Reading an antibody interface on a DUF779 protein

The target is a DUF779 domain-containing protein from Betaproteobacteria, and the sequence here may be just one domain of it.

Target sequence: MAIQRVVASDAALNLINDLKLRHGELIFHQSGGCCDGSAPMCFAAGEFMLGDADILLGEIGNVPFYMSKSQYEYWKHTQLIIDAIPGNGGMFSLERPSGLRFITRSRLFTDEELSDL

The binder is an antibody Fv with heavy and light variable domains.

Starting design: VH: EVQLQESGPSLVKPSQTLSLTCSVTGDDITSDFWSWIRKFPGNKLEYMGYIRKDDVKLYHPSLKSRISITRDTSKNQHYLQLSSVTTEDTATYYCANGITQYWGEGTLVTVSA VL: DIVLTQSPATLSVTPGDSVSLSCRASQSVGQNLHWYQQKSHESPRLLIKYASTRQSGIPSRFSGSGSGTDFTLSINSVETEDFGMYFCQQMDENTVTFGGGTKLEIK

Here is the predicted structure of the unmutated complex.
Amino acid sequence: MAIQRVVASDAALNLINDLKLRHGELIFHQSGGCCDGSAPMCFAAGEFMLGDADILLGEIGNVPFYMSKSQYEYWKHTQLIIDAIPGNGGMFSLERPSGLRFITRSRLFTDEELSDL
Amino acid sequence: EVQLQESGPSLVKPSQTLSLTCSVTGDDITSDFWSWIRKFPGNKLEYMGYIRKDDVKLYHPSLKSRISITRDTSKNQHYLQLSSVTTEDTATYYCANGITQYWGEGTLVTVSA
Amino acid sequence: DIVLTQSPATLSVTPGDSVSLSCRASQSVGQNLHWYQQKSHESPRLLIKYASTRQSGIPSRFSGSGSGTDFTLSINSVETEDFGMYFCQQMDENTVTFGGGTKLEIK
């Protein structure tokens, strides 16, 4: 079973399902820089324009999750774990009126997991 | 393809309400975000706020008490109202969609006694 | 709030020169940084989205680079129609902010 670079908590999956019902097809893009300033942003598929510098990191809840190649070089040894917690989402992130926000938690891959990537 | 055009009065007196219309062609008001931005003399740009297609609104905090953004889907229009204007509200006003991907041509509004 | 500082404020060049315009963010915005051109009495025209992706219809002499806090718009072999104002814009986190602009003018 292949290790995934991005996964989601049950809370995040529930919010994704609610957003799909309201907005149709979705896309995620990890915004900001590294670390504490970075957040997953959820857009309707037609509102976010992917560029050549964006890579598909994986899928959560059958929604594609992208990040830039430069961010990938920073995050490539880390599994992203997308969660949903009380709070306000980003200004243009679809979950903002829900009273929940997506956040990125992370952990380093083990050496065994890295060899399986 | 989408095209946007602002319309409304070019002169407004202090303390009045500035009212502008954004008319959209080439697409319905189906984008998730419809925005207003203004450019002050001296080239300073300020993002004023948006209305989403589900009628959720978000306003710049400094304008929150005076601003209203609304829409009429049957006319493919959205509207800006800014109350209690002063001369400091003199600016070129733009509407935009696709977050800020497509902009209208802008309309200069002068606030003067 | 995120502050975008553009430099230089004015850049005087001769057509055919190659130039670089700088935009620095007060905190990381990743690649959520966009470049606009605005000529007198016209709407802003999106040139580069997400730091480096050229918008459809923009000439290949325009390119963008950078990530995090330091961003550059490059114009290879400036043409006469390129003179005007250039703004950077970020829309990460809870705000949309713009730089103060760089005026590109004929020398």
């Amino acid at each position: 079973m292949a290790i995934q670079r991005v996964v989601a908590s049950d809370a995040a999956l529930n919010l994704i399902n609610d957003l799909k019902l309201r907005h149709g097809e979705l896309i995620f893009h990890q915004s900001g820089g590294c670390c504490d300033g970075s957040a997953p942003m959820c857009f309707a598929a037609g509102e976010f324009m992917l560029g050549d510098a964006d890579i598909l990191l994986g899928e959560i809840g059958n929604v594609p999750f992208y990040m830039s190649k430069s961010q990938y070089e920073y995050w490539k040894h880390t599994q992203l774990i997308i969660d949903a917690i009380p709070g306000n989402g980003g200004m243009f992130s679809l979950e903002r009126p829900s009273g929940l926000r997506f956040i990125t938690r992370s952990r380093l891959f083990t050496d065994e997991e890295l060899s399986d990537l | 393809e989408v095209q946007l055009q602002e319309s409304g009065p070019s002169l407004v007196k202090p303390s009045q309400t500035l009212s502008l219309t954004c008319s959209v062609t080439g697409d319905d008001i189906t984008s998730d975000f419809w925005s207003w931005i203004r450019k002050f003399p001296g080239n300073k740009l300020e993002y004023m706020g948006y209305i989403r297609k589900d009628d959720v609104k978000l306003y710049h905090p400094s304008l929150k008490s005076r601003i209203s953004i609304t829409r009429d889907t049957s006319k493919n229009q959205h509207y800006l109202q800014l109350s209690s204007v002063t001369t400091e509200d003199t600016a070129t006003y733009y509407c935009a969609n696709g977050i800020t991907q497509y902009w209208g041509e802008g309309t200069l509004v002068t606030v003067s006694a | 709030d995120i502050v975008l500082t553009q430099s230089p404020a004015t850049l005087s060049v001769t057509p055919g020169d190659s130039v670089s315009l700088s935009c620095r963010a007060s905190q990381s915005v990743g690649q959520n940084l966009h470049w606009y051109q605005q000529k007198s009495h016209e709407s802003p025209r999106l040139l580069i989205k997400y730091a480096s992706t050229r918008q459809s219809g923009i000439p290949s002499r325009f390119s963008g680079s950078g990530s995090g806090t330091d961003f550059t718009l490059s114009i290879n072999s400036v043409e006469t129609e390129d003179f005007g104002m250039y703004f950077c814009q970020q829309m990460d986190e809870n705000t949309v902010t713009f730089g103060g602009g760089t005026k590109l003018e004929i020398k």

Binder residues carry the prefix H: or L:, while target residues have none. Numbering runs sequentially along each chain rather than following an antibody scheme. The site is mostly loops: the starting design meets the hydrophobic pair M91 and F92, the stretch from acidic E47 to M49, and the backbone at G32. All structures and effects on binding are computed estimates, untested by experiment.

Round 1. The changes are H:S31→Y, H:R52→L and L:T53→R. H:S31 hydrogen-bonds to E47, H:R52 bonds to H23 and the L94 backbone while touching P97, and L:T53 rests against G51. We'd expect this variant to bind more weakly than the running best, which is still the starting design. No reliable pose emerges. Leucine cannot make arginine's side-chain hydrogen bonds, which is one possible cause.

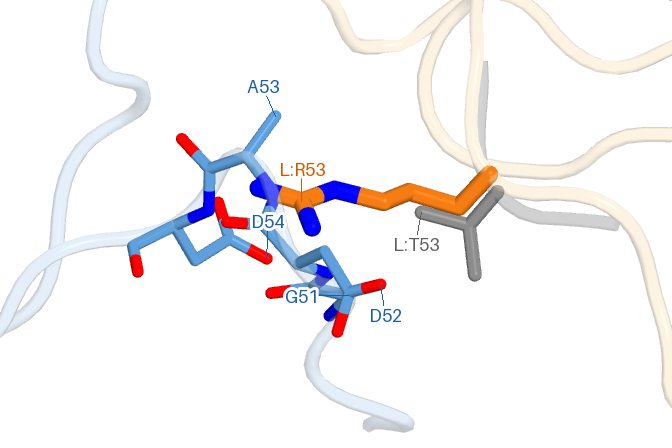
L:T53→R is overlaid on the earlier pose near G51, D52, A53 and D54, with the old side chain gray, the new one orange and target residues blue. Dashes in these pictures mark polar contacts in a single prediction; the description keeps to bonds found in a majority of the models.

Round 2. Next come L:T95→S and L:V96→I, both in CDR-L3. The threonine grazes M91, and the valine packs against M91 and F92. Predicted target engagement is greatly reduced relative to the running best. The binder cannot be placed with confidence, and the old contacts do not explain why such conservative changes cost so much.

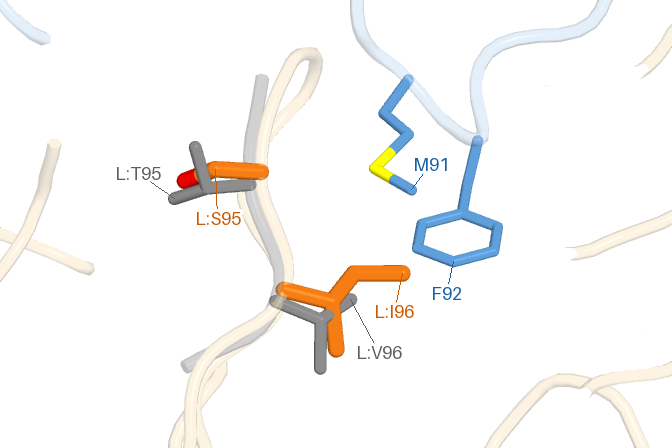
L:V96→I and L:T95→S are overlaid on the earlier pose beside M91 and F92.

Round 3. This round pairs H:Y50→V with L:T53→K. The tyrosine hydrogen-bonds to the M91 backbone and packs against M91 and F92, while the threonine touches G51. Introduced together, they leave predicted affinity severely compromised. The pose is uncertain, but valine has neither the ring nor the hydroxyl, so it probably cannot do either of the tyrosine's jobs.

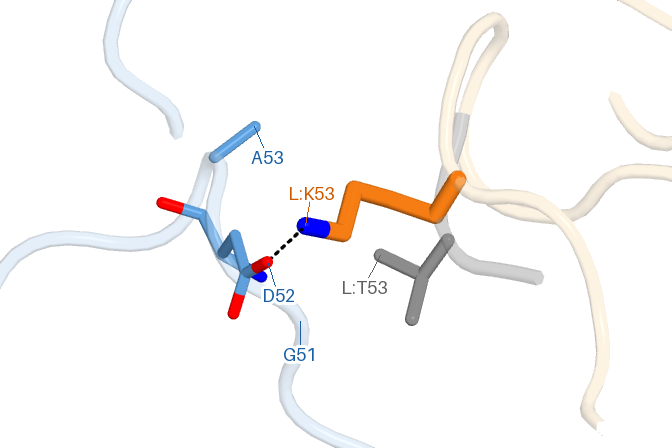
L:T53→K is shown with G51, D52 and A53.

Round 4. Here H:L58→I accompanies L:V96→I. The leucine lies against M91 and R96, and the valine against M91 and F92. Computed affinity is much lower than the running best's, with no dependable pose. Isoleucine branches closer to the backbone than leucine and may fit H:58 poorly, though the pairing leaves the cause open.

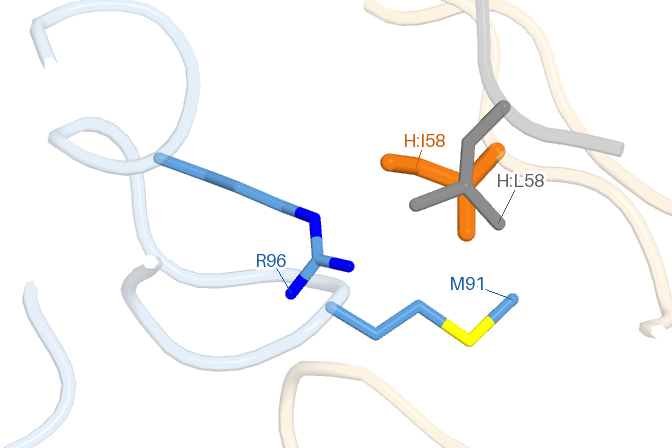
H:L58→I is overlaid on the earlier pose beside M91 and R96.

Round 5. The changes H:F33→K, H:Y50→W and L:Y50→I all replace aromatic residues. H:F33 packs on F92, H:Y50 holds the M91 backbone and touches M91 and F92, and L:Y50 meets F48. In the model, this variant seems a far weaker binder and finds no convincing pose. A charge beside F92 and the loss of the H:Y50 hydroxyl are both plausible costs.

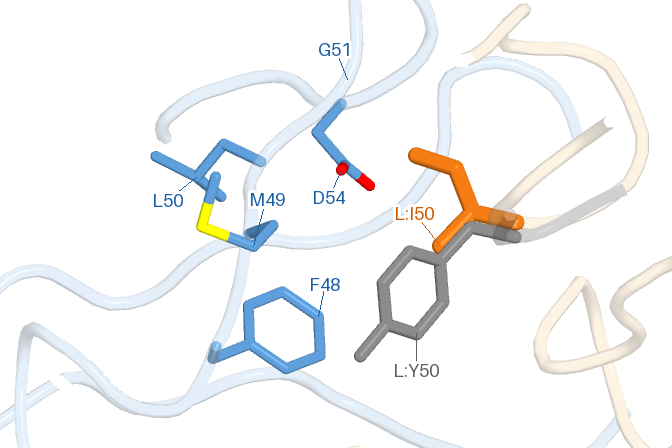
L:Y50→I is overlaid on the earlier pose near F48, M49, G51 and D54.

Round 6. Now take L:N32→K and L:N94→V. The first asparagine brushes the target's S31 and G32, and the second brushes M91 and R96. On this prediction, the pair would make binding much weaker. No trustworthy pose results, and such faint contacts offer little explanation, although the asparagines might help shape their own loops.

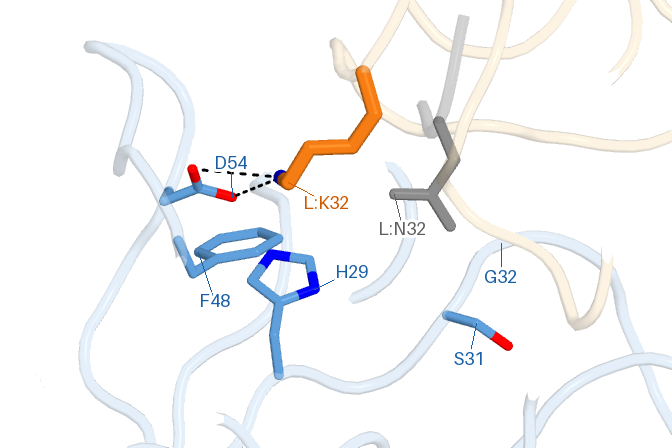
L:N32→K is shown with the target's H29, S31, G32, F48 and D54.

Round 7. This variant carries H:F33→Y, L:G30→N and L:D92→S. H:F33 touches F92, L:G30 makes a backbone-to-backbone hydrogen bond with G32, and L:D92 has no persistent contact. We'd expect far weaker binding than the running best's. The pose is unresolved. The added hydroxyl may not suit the surface around F92, or the light-chain loop may need glycine's flexibility.

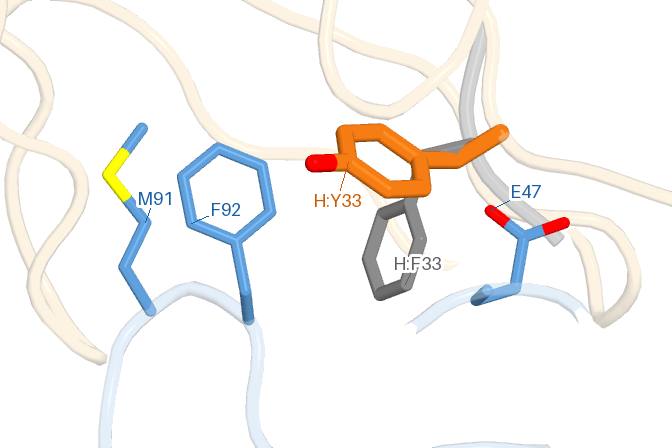
H:F33→Y is overlaid on the earlier pose near E47, M91 and F92.

Round 8. The changes H:S31→T and H:G98→N both lie near E47, which the serine hydrogen-bonds to and the glycine only skims. Modelled engagement is reduced relative to the running best, and the placement is unreliable. Both changes add bulk, so crowding is a possible reason.

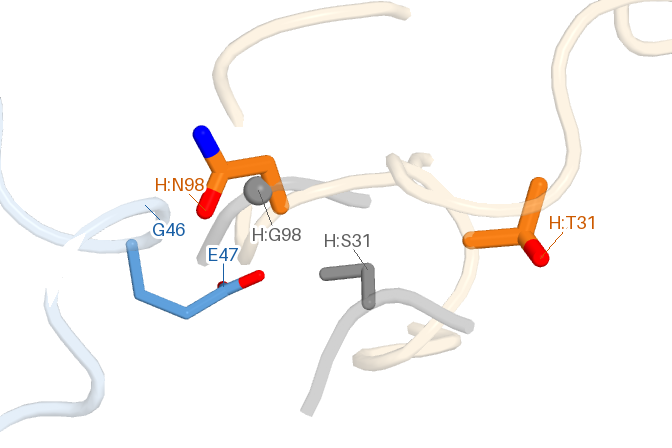
H:G98→N and H:S31→T are overlaid on the earlier pose beside G46 and E47.

Round 9. The light chain receives L:S52→L, L:D92→E and L:T95→I. Of the old residues, only L:T95 keeps even a slight contact, with M91. Together the changes severely compromise predicted affinity. There is no credible pose, and lost contacts cannot account for the result. The starting design remains the running best.

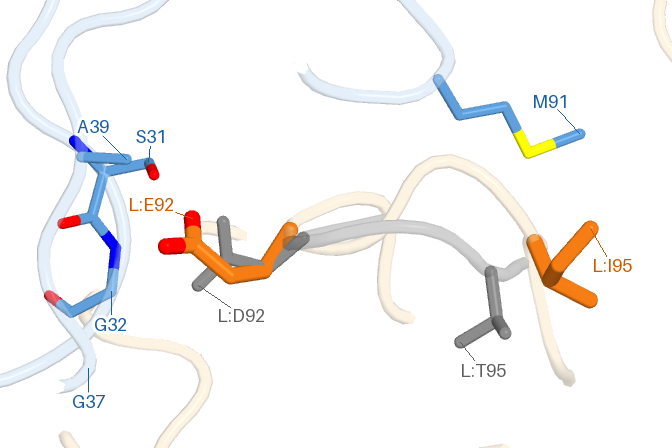
L:D92→E and L:T95→I are overlaid on the earlier pose near the target's S31, G32, A39 and M91.

Round 10. Consider H:D32→N, L:Q55→M and L:T95→S. H:D32 packs against E47 and shares a backbone hydrogen bond with it, L:Q55 has no lasting contact, and L:T95 grazes M91. Predicted affinity is higher than the running best's, and all three changes are carried forward. H:N32 bonds to the G46 backbone and still touches E47, while L:M55 and L:S95 engage as little as their predecessors. H:R52 gives up the L94 backbone and P97 for a salt bridge with E47 and a bond to the F92 backbone. H:I99 gains F48, and H:S31 loses its bond to E47. Removing a negative charge beside E47 plausibly helps this rearrangement, but no change is tested alone.

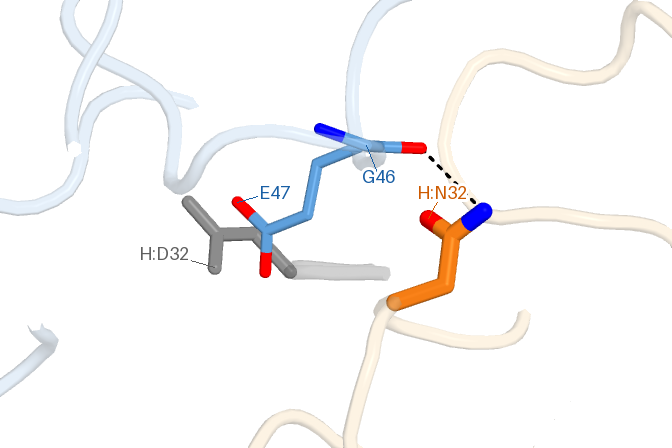
H:D32→N is shown beside G46 and E47, with the old binder laid onto the new pose.

Round 11. The new running best takes H:R52→S and L:S95→L. The arginine pairs with E47, bonds to the F92 backbone and packs on L94, whereas the serine scarcely reaches M91. Modelled with the target, the variant appears to be a much weaker binder, without a settled pose. Serine is short and uncharged, so losing the salt bridge is a likely contributor.

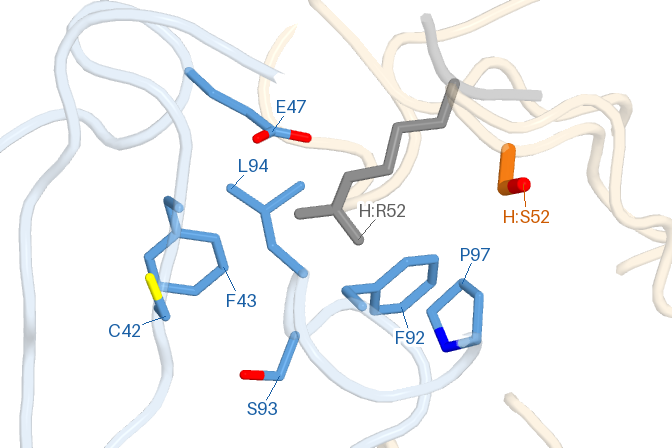
H:R52→S is shown with E47, F92, L94 and P97.

Round 12. The changes are H:F33→L, H:R52→H and L:N32→Y. H:F33 now lies against F43, E47 and F92, H:R52 links E47, F92 and L94, and L:N32 touches G32. On this prediction, binding would be far weaker. No pose can be trusted, but histidine lacks arginine's reach and dependable charge, and leucine lacks the broad face of a ring.

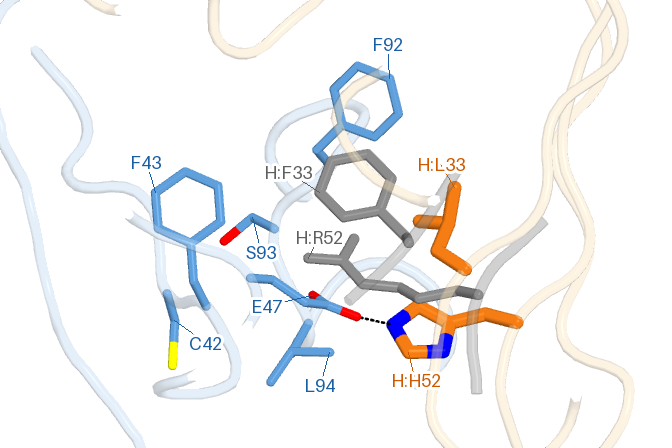
H:R52→H and H:F33→L are shown with F43, E47, F92 and L94.

Round 13. Here H:L58→G joins L:S95→R. The leucine packs against M91 and R96, and the serine just reaches M91. We'd expect much weaker binding than the running best's. H:G58 makes no stable contact, L:R95 only brushes M91, and L:V96 loses its packing there. Uncovering the hydrophobic M91 side chain probably accounts for some of the drop.

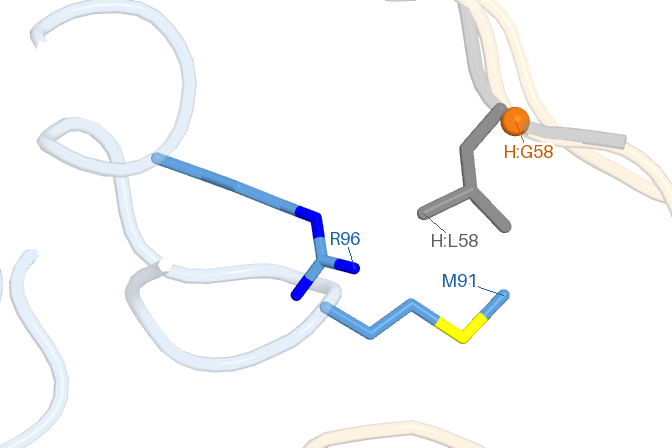
H:L58→G is shown beside M91 and R96.

Round 14. This round combines H:F33→D, L:Y50→F and L:T53→V. H:F33 contacts F43, E47 and F92, L:Y50 now meets H29 and G32, and L:T53 touches A53. Computed engagement is sharply reduced, and the pose is indeterminate. Aspartate would put a negative charge beside E47 and between hydrophobic rings, making it the leading suspect, though both light-chain hydroxyls also disappear.

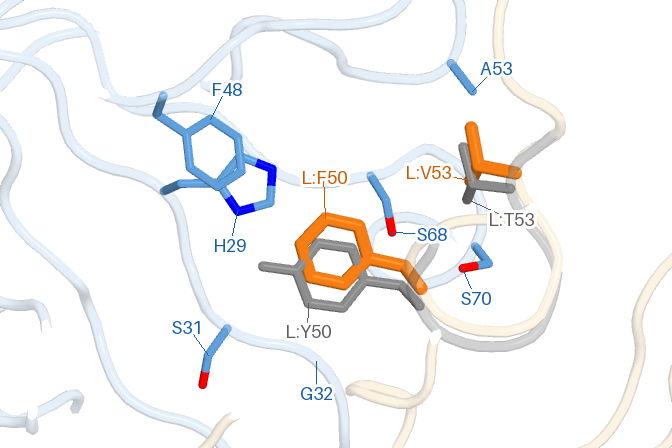
L:Y50→F and L:T53→V are overlaid on the earlier pose near H29, G32, A53 and S68.

Round 15. The pair is H:L58→W and L:V96→I. The leucine contacts M91 and R96, and the valine contacts M91 and F92. Introduced into the binder, they improve predicted affinity, and both are carried forward. H:W58 packs on M91 and L:I96 on F92. L:E93 gains a hydrogen bond to the target's S31 and packing on A39 and M41, but loses a salt bridge to R101, and L:Y50 leaves H29. The larger hydrophobic side chains may cover M91 and F92 more fully. L:V96→I also appears in rounds 2 and 4, so its effect seems to depend on the changes around it.

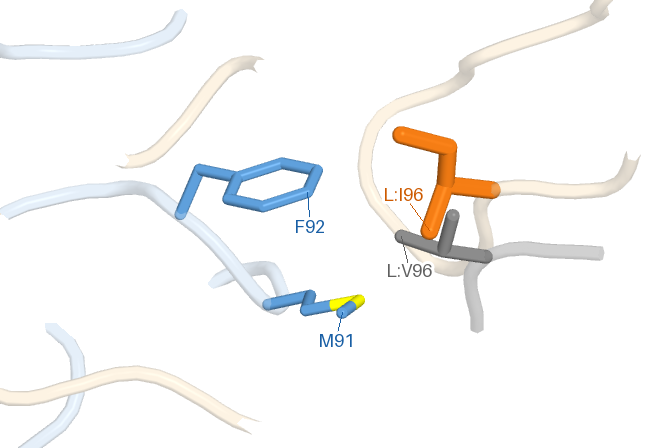
L:V96→I is shown beside M91 and F92.

Round 16. The heavy chain receives H:S31→R, H:G98→S and H:Y102→H. H:S31 skims A45, G46 and E47, H:G98 grazes F92, and H:Y102 packs on M49. Predicted affinity is far lower than the running best's. H:R31 finds no steady partner, H:S98 brushes M49, and H:H102 keeps the M49 contact. L:Y50 regains H29, but H:N32 loses its G46 bond and H:I99 loses F43 and F48. The changes seem to disturb their neighbours' contacts.

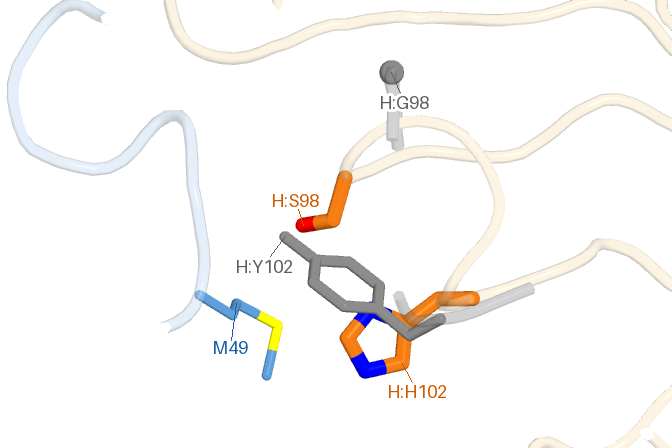
H:Y102→H and H:G98→S are shown beside M49.

Round 17. Now take H:Q101→P, L:Y50→R and L:D92→P. H:Q101 packs on M49 and bonds to its backbone, L:Y50 lies against A53 and S68, and L:D92 barely reaches F92. The modelled variant is seemingly a weaker binder. The pose shifts, and neither proline holds a contact. L:R50 bonds to H29, pairs with D54 and touches F48 and G51, while H:S31 and H:N32 bond to E47 and H:R52 to the L94 backbone. These gains apparently fail to offset losing the M49 and G46 bonds, H:F33's packing on F43 and H:R52's salt bridge with E47.

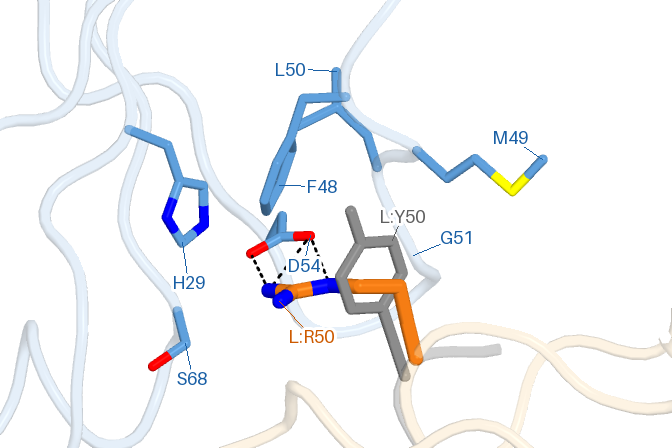
L:Y50→R is shown with H29, F48, G51 and D54, with the old binder laid onto the new pose.

Round 18. The changes are H:F33→S, H:Y50→F and L:S95→Y. H:F33 packs against F43, E47 and F92, H:Y50 bonds to the M91 backbone and touches F92, and L:S95 skims M91 and F92. On this prediction, they would make binding much weaker. H:S33 bonds to E47 but supplies no ring, H:F50 packs on M91 and F92 without the hydrogen bond, and L:Y95 makes no lasting contact. H:R52 loses its salt bridge, H:Y47 leaves M91 and L:E93 leaves A39. New bonds from H:R52 and H:N97 to the target's backbone seem a poor exchange.

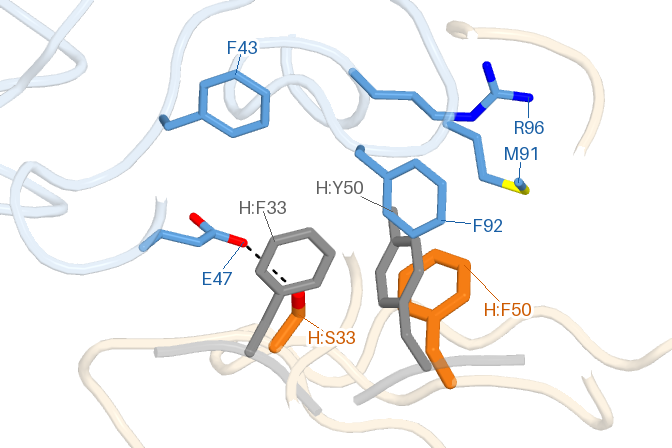
H:Y50→F and H:F33→S are shown with F43, E47, M91 and F92.

The best design overall comes from round 15 and carries H:D32→N, H:L58→W, L:Q55→M, L:T95→S and L:V96→I. Its interface is modelled with confidence, and its predicted binding is far better than the starting design's.

Final design: VH: EVQLQESGPSLVKPSQTLSLTCSVTGDDITSNFWSWIRKFPGNKLEYMGYIRKDDVKWYHPSLKSRISITRDTSKNQHYLQLSSVTTEDTATYYCANGITQYWGEGTLVTVSA VL: DIVLTQSPATLSVTPGDSVSLSCRASQSVGQNLHWYQQKSHESPRLLIKYASTRMSGIPSRFSGSGSGTDFTLSINSVETEDFGMYFCQQMDENSITFGGGTKLEIK

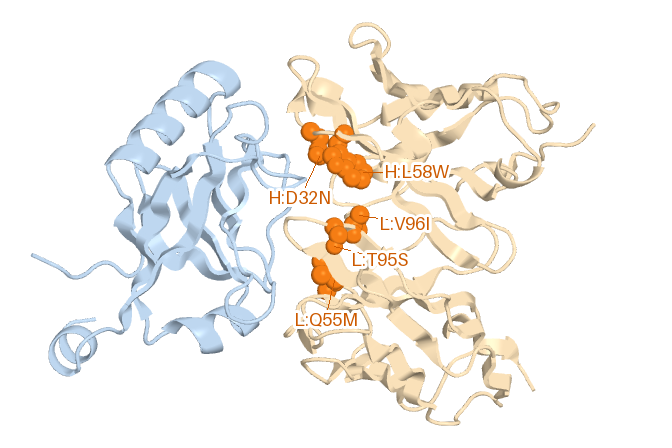
The final complex is shown with the target pale blue, the binder pale orange and side chains that differ from the start as orange spheres.

The predictions favor hydrophobic cover for M91 and F92, supplied by aromatics at H:33, H:47, H:50 and H:58 and by H:I99, L:M91 and L:I96. At H:50 they favor tyrosine, whose hydroxyl can reach the M91 backbone. Beside E47 they favor neutral asparagine at H:32 and a long, positive arginine at H:52. Around the edge, H:Q101 and H:Y102 hold M49, L:E93 bonds to the target's S31 and the M91 backbone, and H:D54 and L:K49 pair with R22 and D54 respectively.

The predictions argue against replacing H:F33, H:Y50, H:R52 or L:Y50, stripping the side chain from H:58, or adding bulk at H:31, H:98 or L:95. Because changes always come in groups here, these preferences remain inferences about each position.